The target is the cellobiose-specific IIB component of a phosphotransferase system (PTS), a bacterial sugar-uptake pathway, from the Terrabacteria group. Its site combines several helices with the loops beside them, and the binder is a nanobody of 124 residues.

Target sequence: MTKIVLVCSAGMSTSLLMNKMEEYAQTIHLDLDVVAYPIAEVNEKGQDADVVFLGPQVRFNLNKVQQAFPDKPVEAINIQDYGMMNGKNVVKHALELLEKNRG

Starting nanobody sequence: QVQLQESGGGLVQPGGSLRLSCAASGFILGDYFMSWVRQAPGEGREWVSGIVPGTDVKDYADSVKGRFTIARDNVKNTLYLLMDSLKSDDTAVYYCAKLPGEDEDVPESEIHSWGQGTQVTVSS

Co-folded model of the target and the binder:
């Protein structure tokens, strides 16, 4: 099971991005659990995540969230991938990050 | 009702410049993630640029970085794409696109609200 946490705020649509990510995961037979939470909940809800992605509106929080989770990948979502709802590329990038973080 | 109206396209020589406009009505443009997307004949849509709501954070596709500038005028409720150093590869219909807000529950087919597009043709 790969667990991805998306961190969001008002004015961004993350539920659709999650659906696109899940569609791609099914095509490659990846056991994926992706859930979105508000930035205020990230310290609690990010604890069991394998990867944490921040939406574009909360990207100013990147360093703070990275400091909270120094042993797992934390990145801002690529703005182009968000704009086109490219869930496939978001999942591919998450898997690349996990491969690099194997230790 | 959300409406987006692109304008400013036309025929231009290589190296030329154009400014595209996207007039928005039915919503406050600065509250939403807005993008420019283009489509050349026989090709899929290519994301060109986007601007994050509530900030002036913006990004560009590598193919246009350094040549195009996205801008937002909240007083006129209008999105702009300033295009410089145009090349033949920039020939396309350009659309502005609005993403829904986090609290908006929309069908997948309605995720992007699109304008009708404006044609840019770069030809000598």
């Amino acid at each position: 099971m790969t667990k991805i946490v998306l961190v969001c705020s008002a004015g961004m649509s993350t539920s659709l991005l999650m659906n696109k990510m899940e569609e791609y995961a099914q095509t490659i037979h990846l056991d994926l659990d992706v859930v979105a939470y508000p930035i205020a909940e990230v310290n609690e809800k990010g604890q069991d995540a394998d990867v944490v992605f921040l939406g574009p509106q909360v990207r100013f929080n990147l360093n703070k969230v990275q400091q909270a989770f120094p042993d797992k990948p934390v990145e801002a979502i690529n703005i182009q991938d968000y704009g086109m709802m490219n869930g496939k590329n978001v999942v591919k990038h998450a898997l690349e990050l996990l491969e690099k973080n194997r230790g | 009702q959300v409406q987006l109206q692109e304008s400013g396209g036309g025929l231009v020589q290589p190296g030329g410049s154009l400014r595209l406009s996207c007039a928005a009505s039915g919503f406050i443009l600065g509250d939403y993630f807005m993008s420019w997307v283009r489509q050349a004949p026989g090709e899929g849509r290519e994301w060109v640029s986007g601007i994050v709501p509530g900030t002036d954070v913006k990004d560009y596709a590598d193919s246009v970085k350094g040549r195009f500038t996205i801008a937002r005028d909240n007083v006129k409720n209008t999105l702009y794409l300033l295009m410089d150093s145009l090349k033949s590869d920039d020939t396309a219909v350009y659309y502005c696109a609005k993403l829904p807000g986090e609290d908006e529950d929309v069908p997948e087919s309605e995720i992007h609200s699109w304008g009708q597009g404006t044609q840019v043709t770069v030809s000598s």

Residues are numbered sequentially along each chain, not by an antibody scheme. All structures and binding effects here are computed, not measured.

At the start, nanobody F33, W47, D59, L99 and H112 cover a largely nonpolar stretch of the target from I79 to M85. In CDR2, V52, P53 and V57 meet target P56, Q57 and R59. CDR3 places E102 against the target loop from C8 to M12, and E108 and I111 against target L16. Each mutant is made from the best design so far, called the baseline, and compared with it.

The V57E/P100E mutant is assessed against the baseline, and its predicted binding is worse. Nanobody V57 originally rests on target R59, while P100 only grazes target S13. A glutamate might be expected to pair with the arginine, but the mutant has no reliable modelled pose to support that idea. Neither new charge can be singled out, and both mutations are dropped.

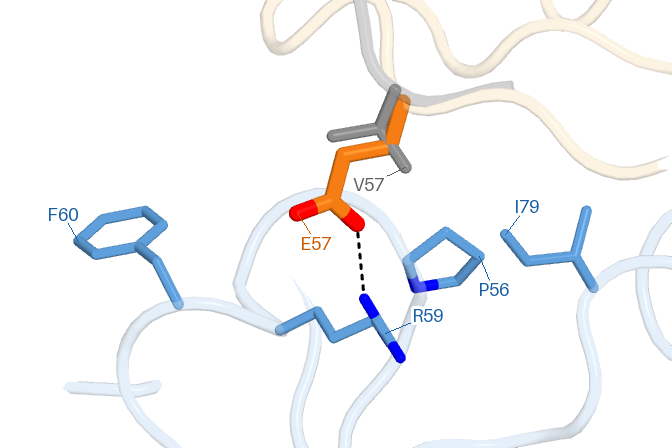
V57E near target P56, R59, F60 and I79, with the old side chain gray, the new one orange and target residues blue. Dashes in these pictures mark polar contacts in a single prediction; the discussion ignores those that don't recur across predictions.

Versus the baseline, D59Y is predicted to bind about equally well. The CDR2 aspartate touches target I79. Tyrosine keeps that contact, reaches target P56 and R59, and hydrogen-bonds to the P56 backbone. Contacts shift elsewhere too, and losses such as the bond from nanobody E102 to target A10 may offset the gains. D59 stays.

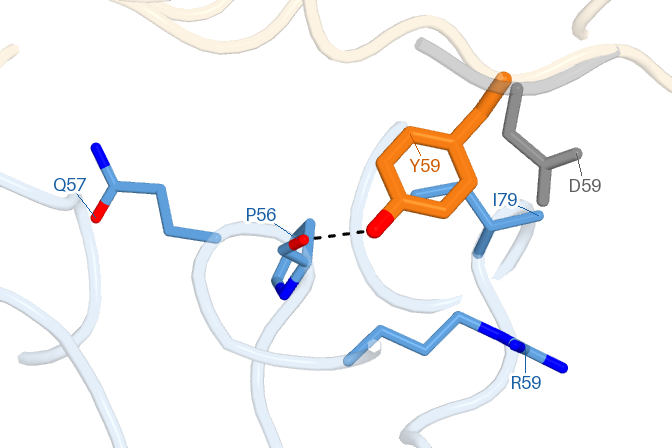
D59Y beside target P56, Q57, R59 and I79, with the old binder laid onto the new pose.

Should E102W be adopted, the target is expected to be held more weakly. Nanobody E102 lies against target C8 and A10 and hydrogen-bonds to the backbone of S9, A10 and M12. With tryptophan, the complex cannot be modelled with confidence. A carboxylate suits a loop offering backbone NH groups, and a bulky indole is probably a poor substitute.

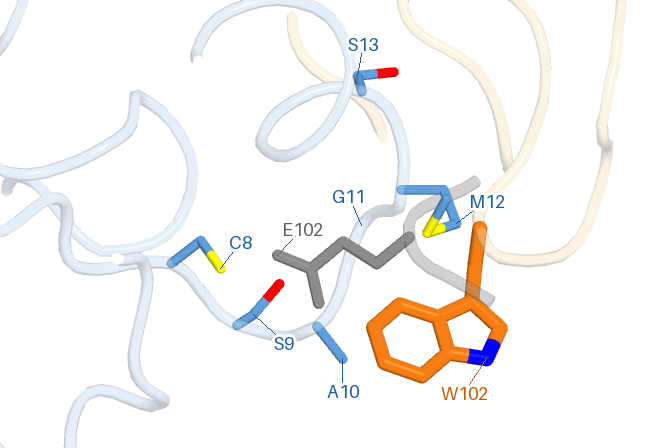
E102W at the target loop from C8 to S13.

The E102P/I111L mutant is compared with the baseline, and its binding is computed to be worse. No trustworthy pose shows what becomes of the glutamate's loop contacts or of the contact between nanobody I111 and target L16. Proline lacks both the carboxylate and a backbone NH, which makes it a plausible cause, but the leucine's share is unknown.

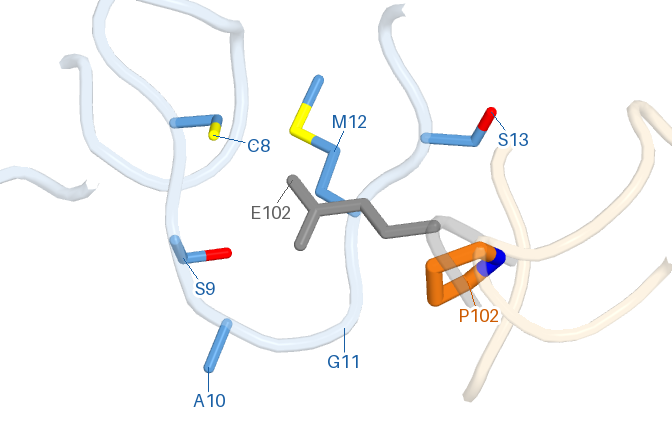
E102P beside target residues C8 to S13.

Relative to the baseline, I111P is predicted to bind better. Proline sits on target L16 as isoleucine does, and the differences appear elsewhere. Nanobody E102 trades backbone bonds with target A10 and M12 for bonds with G11 and T14, and framework V37 reaches target M84. The salt bridge from nanobody E108 to target K20 is lost. Proline's restricted backbone may settle CDR3 into a more suitable shape. I111P enters the baseline.

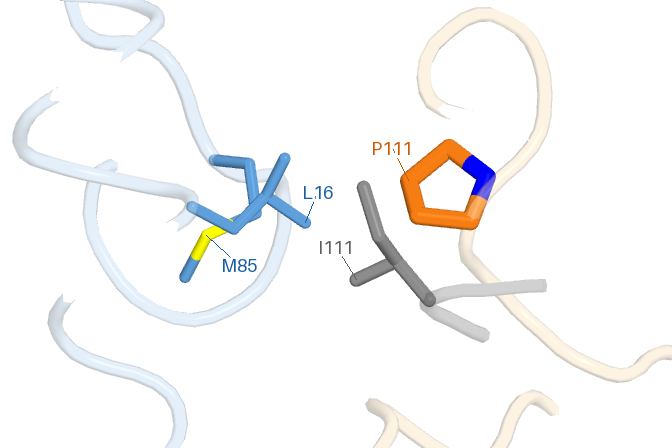
I111P with target L16 and M85.

If G54P and P100S are adopted together, the modelled hold on the target weakens. Nanobody position 54 only brushes target Q57 with either residue. In this baseline, P100 makes a backbone hydrogen bond to target S13, which the serine scarcely touches, and nanobody E102 also loses its bonds and packing with target S15. A disturbed CDR3 could explain the result, although the two mutations are not separated.

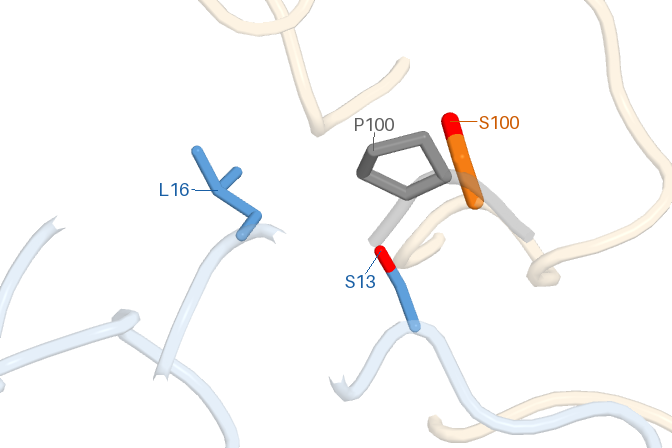
P100S near target S13 and L16.

The F33L/V57L mutant is weighed against the baseline, and its predicted binding is better. In CDR1, F33 contacts target I79, Y82 and G83, whereas L33 contacts M12 and G83. In CDR2, V57 by now hardly reaches target R59 and I79, but the longer leucine lies against both and against P56. Nanobody V52 also gains target I79. Fuller nonpolar packing by CDR2 may help, but the credit belongs to the pair, and both are carried forward.

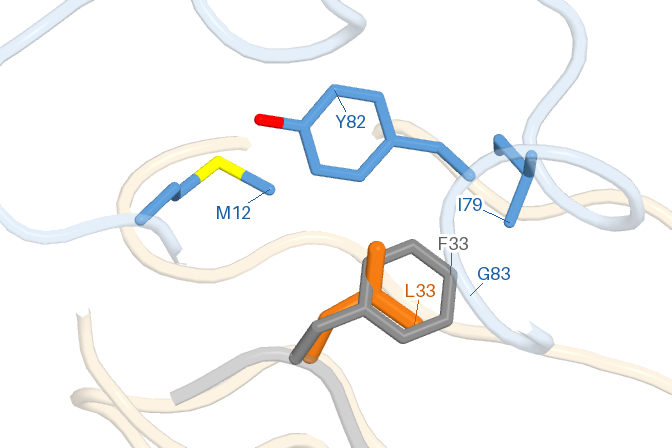
F33L among target M12, I79, Y82 and G83.

Versus the baseline, I51R binds about equally well in the prediction. Nanobody I51 is only marginally in touch with target I79, and arginine finds no lasting partner. Nanobody L57 loses its own contact with I79 at no evident cost. Position 51 seems to contribute little directly, and isoleucine is retained.

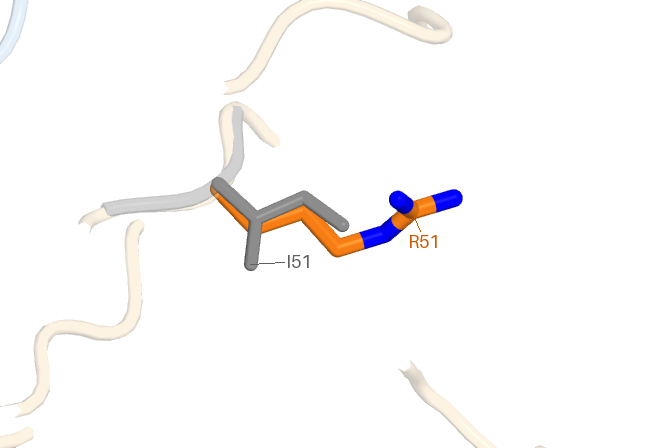
I51R, with no target residue close enough to be drawn.

Should D59M be adopted, the target is expected to be held far more weakly. Nanobody D59 rests against target I79, so a nonpolar methionine might seem a natural match, yet the mutant yields no dependable pose. Since tyrosine is tolerated here in an earlier baseline, loss of charge alone is an unconvincing reason. The contacts leave this result unexplained.

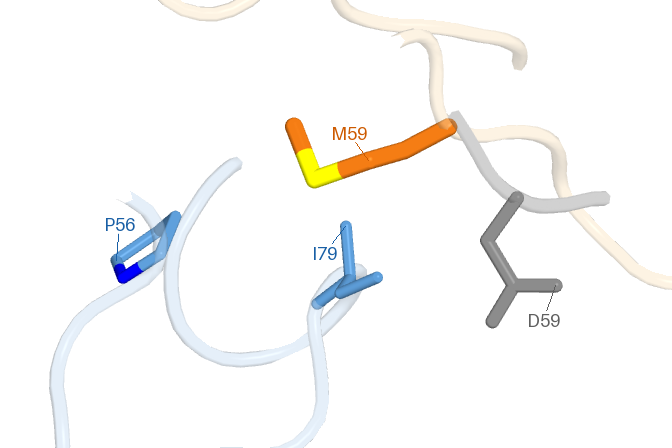
D59M next to target P56 and I79.

The L99V mutant is set against the baseline, and its computed binding is worse. In CDR3, L99 spans target Y82, G83 and M85, while valine reaches only G83. Nanobody L33 picks up target I79 and Y82, but backbone hydrogen bonds are lost from nanobody P53 to target Q57 and from nanobody P100 and G101 to target S13. Leucine's extra length appears to fill this patch and help seat the neighbouring loops.

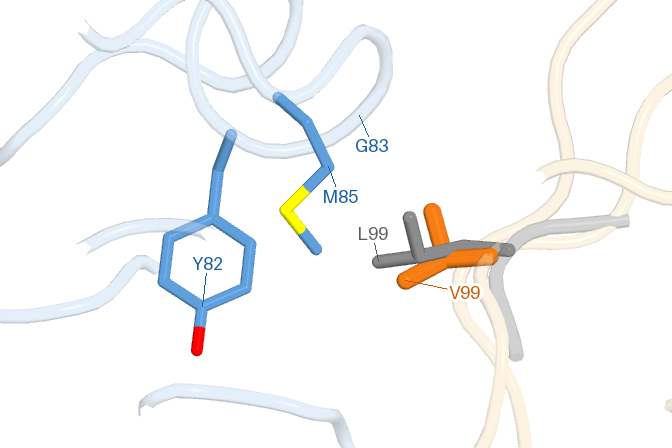
L99V facing target Y82, G83 and M85.

Compared with the baseline, S109W is predicted to bind far worse. Nanobody S109 just skims target K20, and tryptophan makes no consistent contact at all. Nanobody P100 and G101 lose their backbone bonds to target S13, and E108 loses a hydrogen bond to target N19. The damage thus looks indirect, perhaps because CDR3 must rearrange to accommodate the large ring.

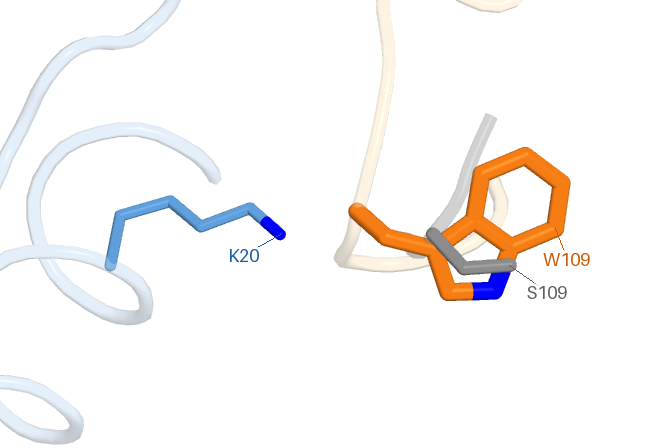
S109W near target K20.

With G101H in place, the target is expected to be held more tightly. The CDR3 glycine offers a backbone hydrogen bond to target S13, and histidine instead lies against target G11. Because G11 has no side chain, it leaves backbone surface that a flat ring may cover well. The gain comes despite lost packing of nanobody L33 on target M12 and of nanobody P53 on target Q57. G101H joins the baseline.

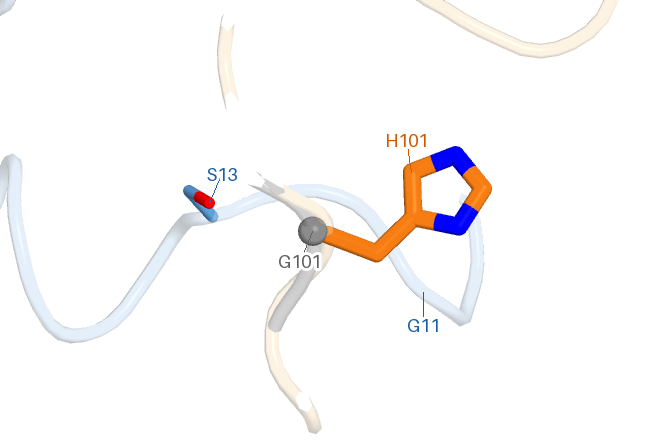
G101H beside target G11 and S13.

The T55F/H112Y mutant is assessed against the baseline, and its predicted binding is far worse. Nanobody T55 barely meets target Q57, whereas F55 lies on target F60. Nanobody Y112 keeps the histidine's contacts with target G83 and M84 and adds hydrogen bonds to the M84 and M85 backbone. However, nanobody P53 loses its bond to target Q57, and E108 leaves target L16. The larger rings may shift the overall fit, though neither can be blamed alone.

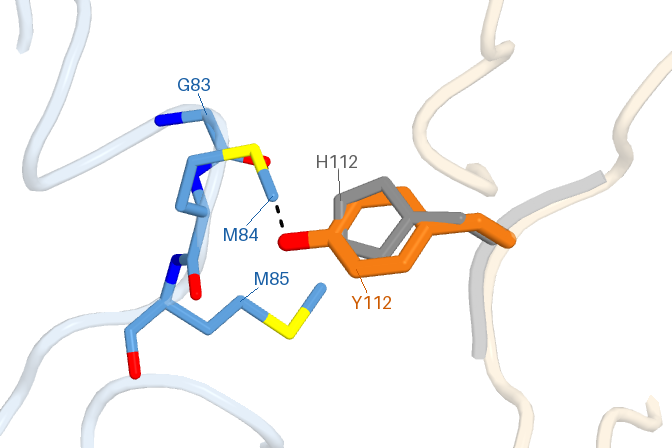
H112Y with target G83, M84 and M85.

Versus the baseline, P100S/H101S is computed to bind far worse. The serines preserve the local contacts, a backbone bond from position 100 to target S13 and packing of position 101 on target G11. Elsewhere, nanobody W47 loses target I79, and nanobody P53 and E102 lose their backbone bonds to target Q57 and G11, respectively. Replacing two rings with small side chains may loosen CDR3, but the separate effects are unknown.

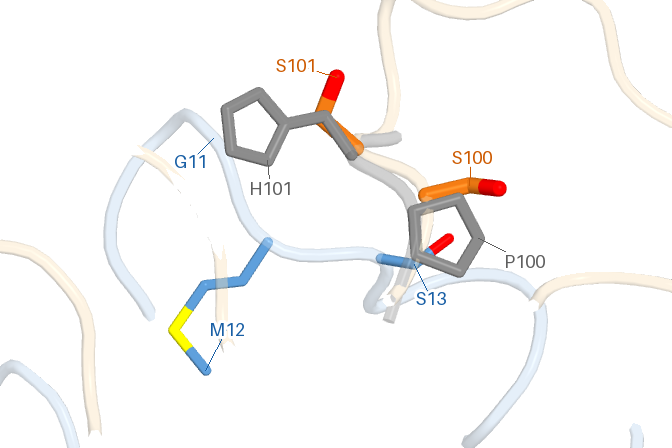
P100S and H101S along target G11, M12 and S13.

Should L33V and E102D be adopted, a weaker hold is predicted. Nanobody position 33 moves from target G83 to Y82. D102 keeps the glutamate's hydrogen bonds to target T14 and S15 and touches the whole run from M12 to S15, but its backbone pairs with M12 in place of G11. The shorter acid may draw CDR3 into a less favorable position, although the valine could also be responsible.

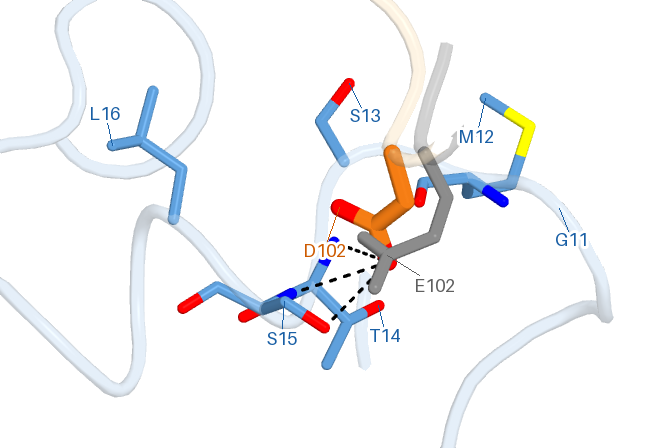
E102D against target residues G11 to L16.

The G50R mutant is compared with the baseline, and its modelled binding is far worse. Nanobody G50 sits at the edge of contact with target I79, and the arginine mutant cannot be placed reliably. With nanobody W47, V52 and D59 already gathered around that isoleucine, there is probably little room for a long, charged side chain.

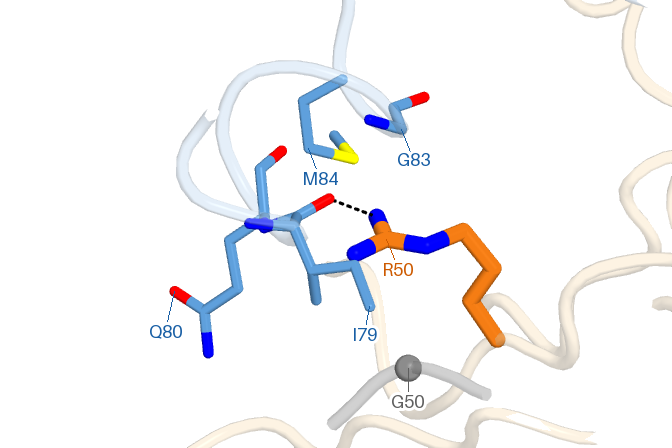
G50R near target I79, Q80, G83 and M84.

Against the baseline, H101T is predicted to bind worse. Threonine keeps the contact with target G11 and even restores the backbone hydrogen bond to target S13. Glycine makes that bond too, and both fall short of histidine. This suggests that the ring's size or shape matters more than the bond, though the contacts alone do not show why.

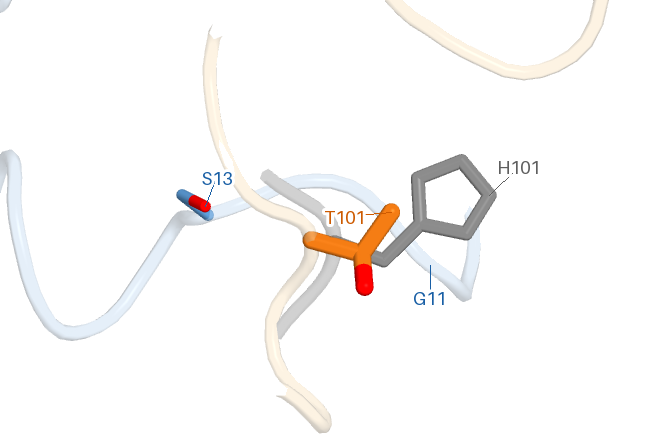
H101T beside target G11 and S13.

If V52L and E102D are adopted, the target is expected to be held far more weakly. Nanobody L52 touches target P56, Q57 and I79 just as valine does, but nearby L57 loses target R59 and I79, which hints at crowding in CDR2. Nanobody D102 still bonds to the backbone of target T14 and S15, but lacks the glutamate's bonds to G11 and the S15 side chain. Both mutants containing E102D fare worse, yet neither isolates it.

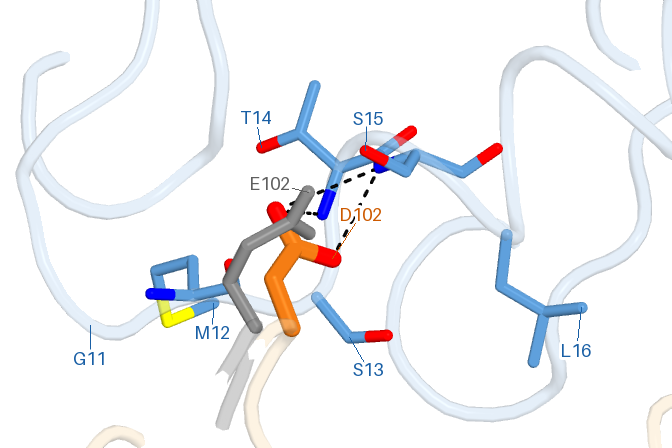
E102D with target G11, M12, S13, T14, S15 and L16.

The best design overall carries F33L, V57L, G101H and I111P. It is predicted to bind far better than the starting nanobody, and its interface is modelled with confidence.

Final nanobody sequence: QVQLQESGGGLVQPGGSLRLSCAASGFILGDYLMSWVRQAPGEGREWVSGIVPGTDLKDYADSVKGRFTIARDNVKNTLYLLMDSLKSDDTAVYYCAKLPHEDEDVPESEPHSWGQGTQVTVSS

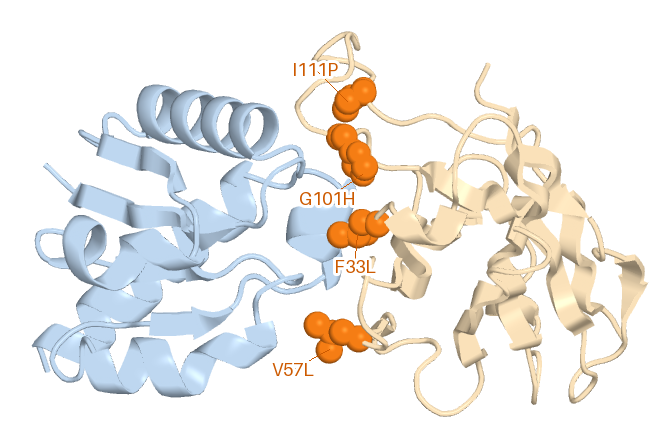
The whole final complex, with the target pale blue, the nanobody pale orange and the side chains that differ from the start as orange spheres.

The predictions favor a binder that meets the target's G11 to S15 segment with hydrogen bonds and a well-defined CDR3 shape. Nanobody E102 supplies most of those bonds, supported by proline at 100 and histidine at 101. On the adjoining helix, proline at nanobody position 111 rests on target L16, while E108 reaches L16, N19 and K20.

Across target I79 to M85 and P56 to R59, they favor mostly nonpolar side chains of matching size. In the nanobody, these are leucine at 99, valine at 52 and the leucine pair at 33 and 57, with framework V37, W47 and W114 around target M84. Nanobody D59 and H112 complete this surface, and tyrosine is tolerated at 59 in the starting design.

The predictions argue against tryptophan at nanobody position 102 or 109, arginine at 50, methionine at 59, and smaller residues at 99 or 101. Serine at 100 and aspartate or proline at 102 are also suspect, though seen only in pairs. Extra contacts are not enough, since several mutants gain them while losing hydrogen bonds elsewhere and are computed to bind no better, or much worse.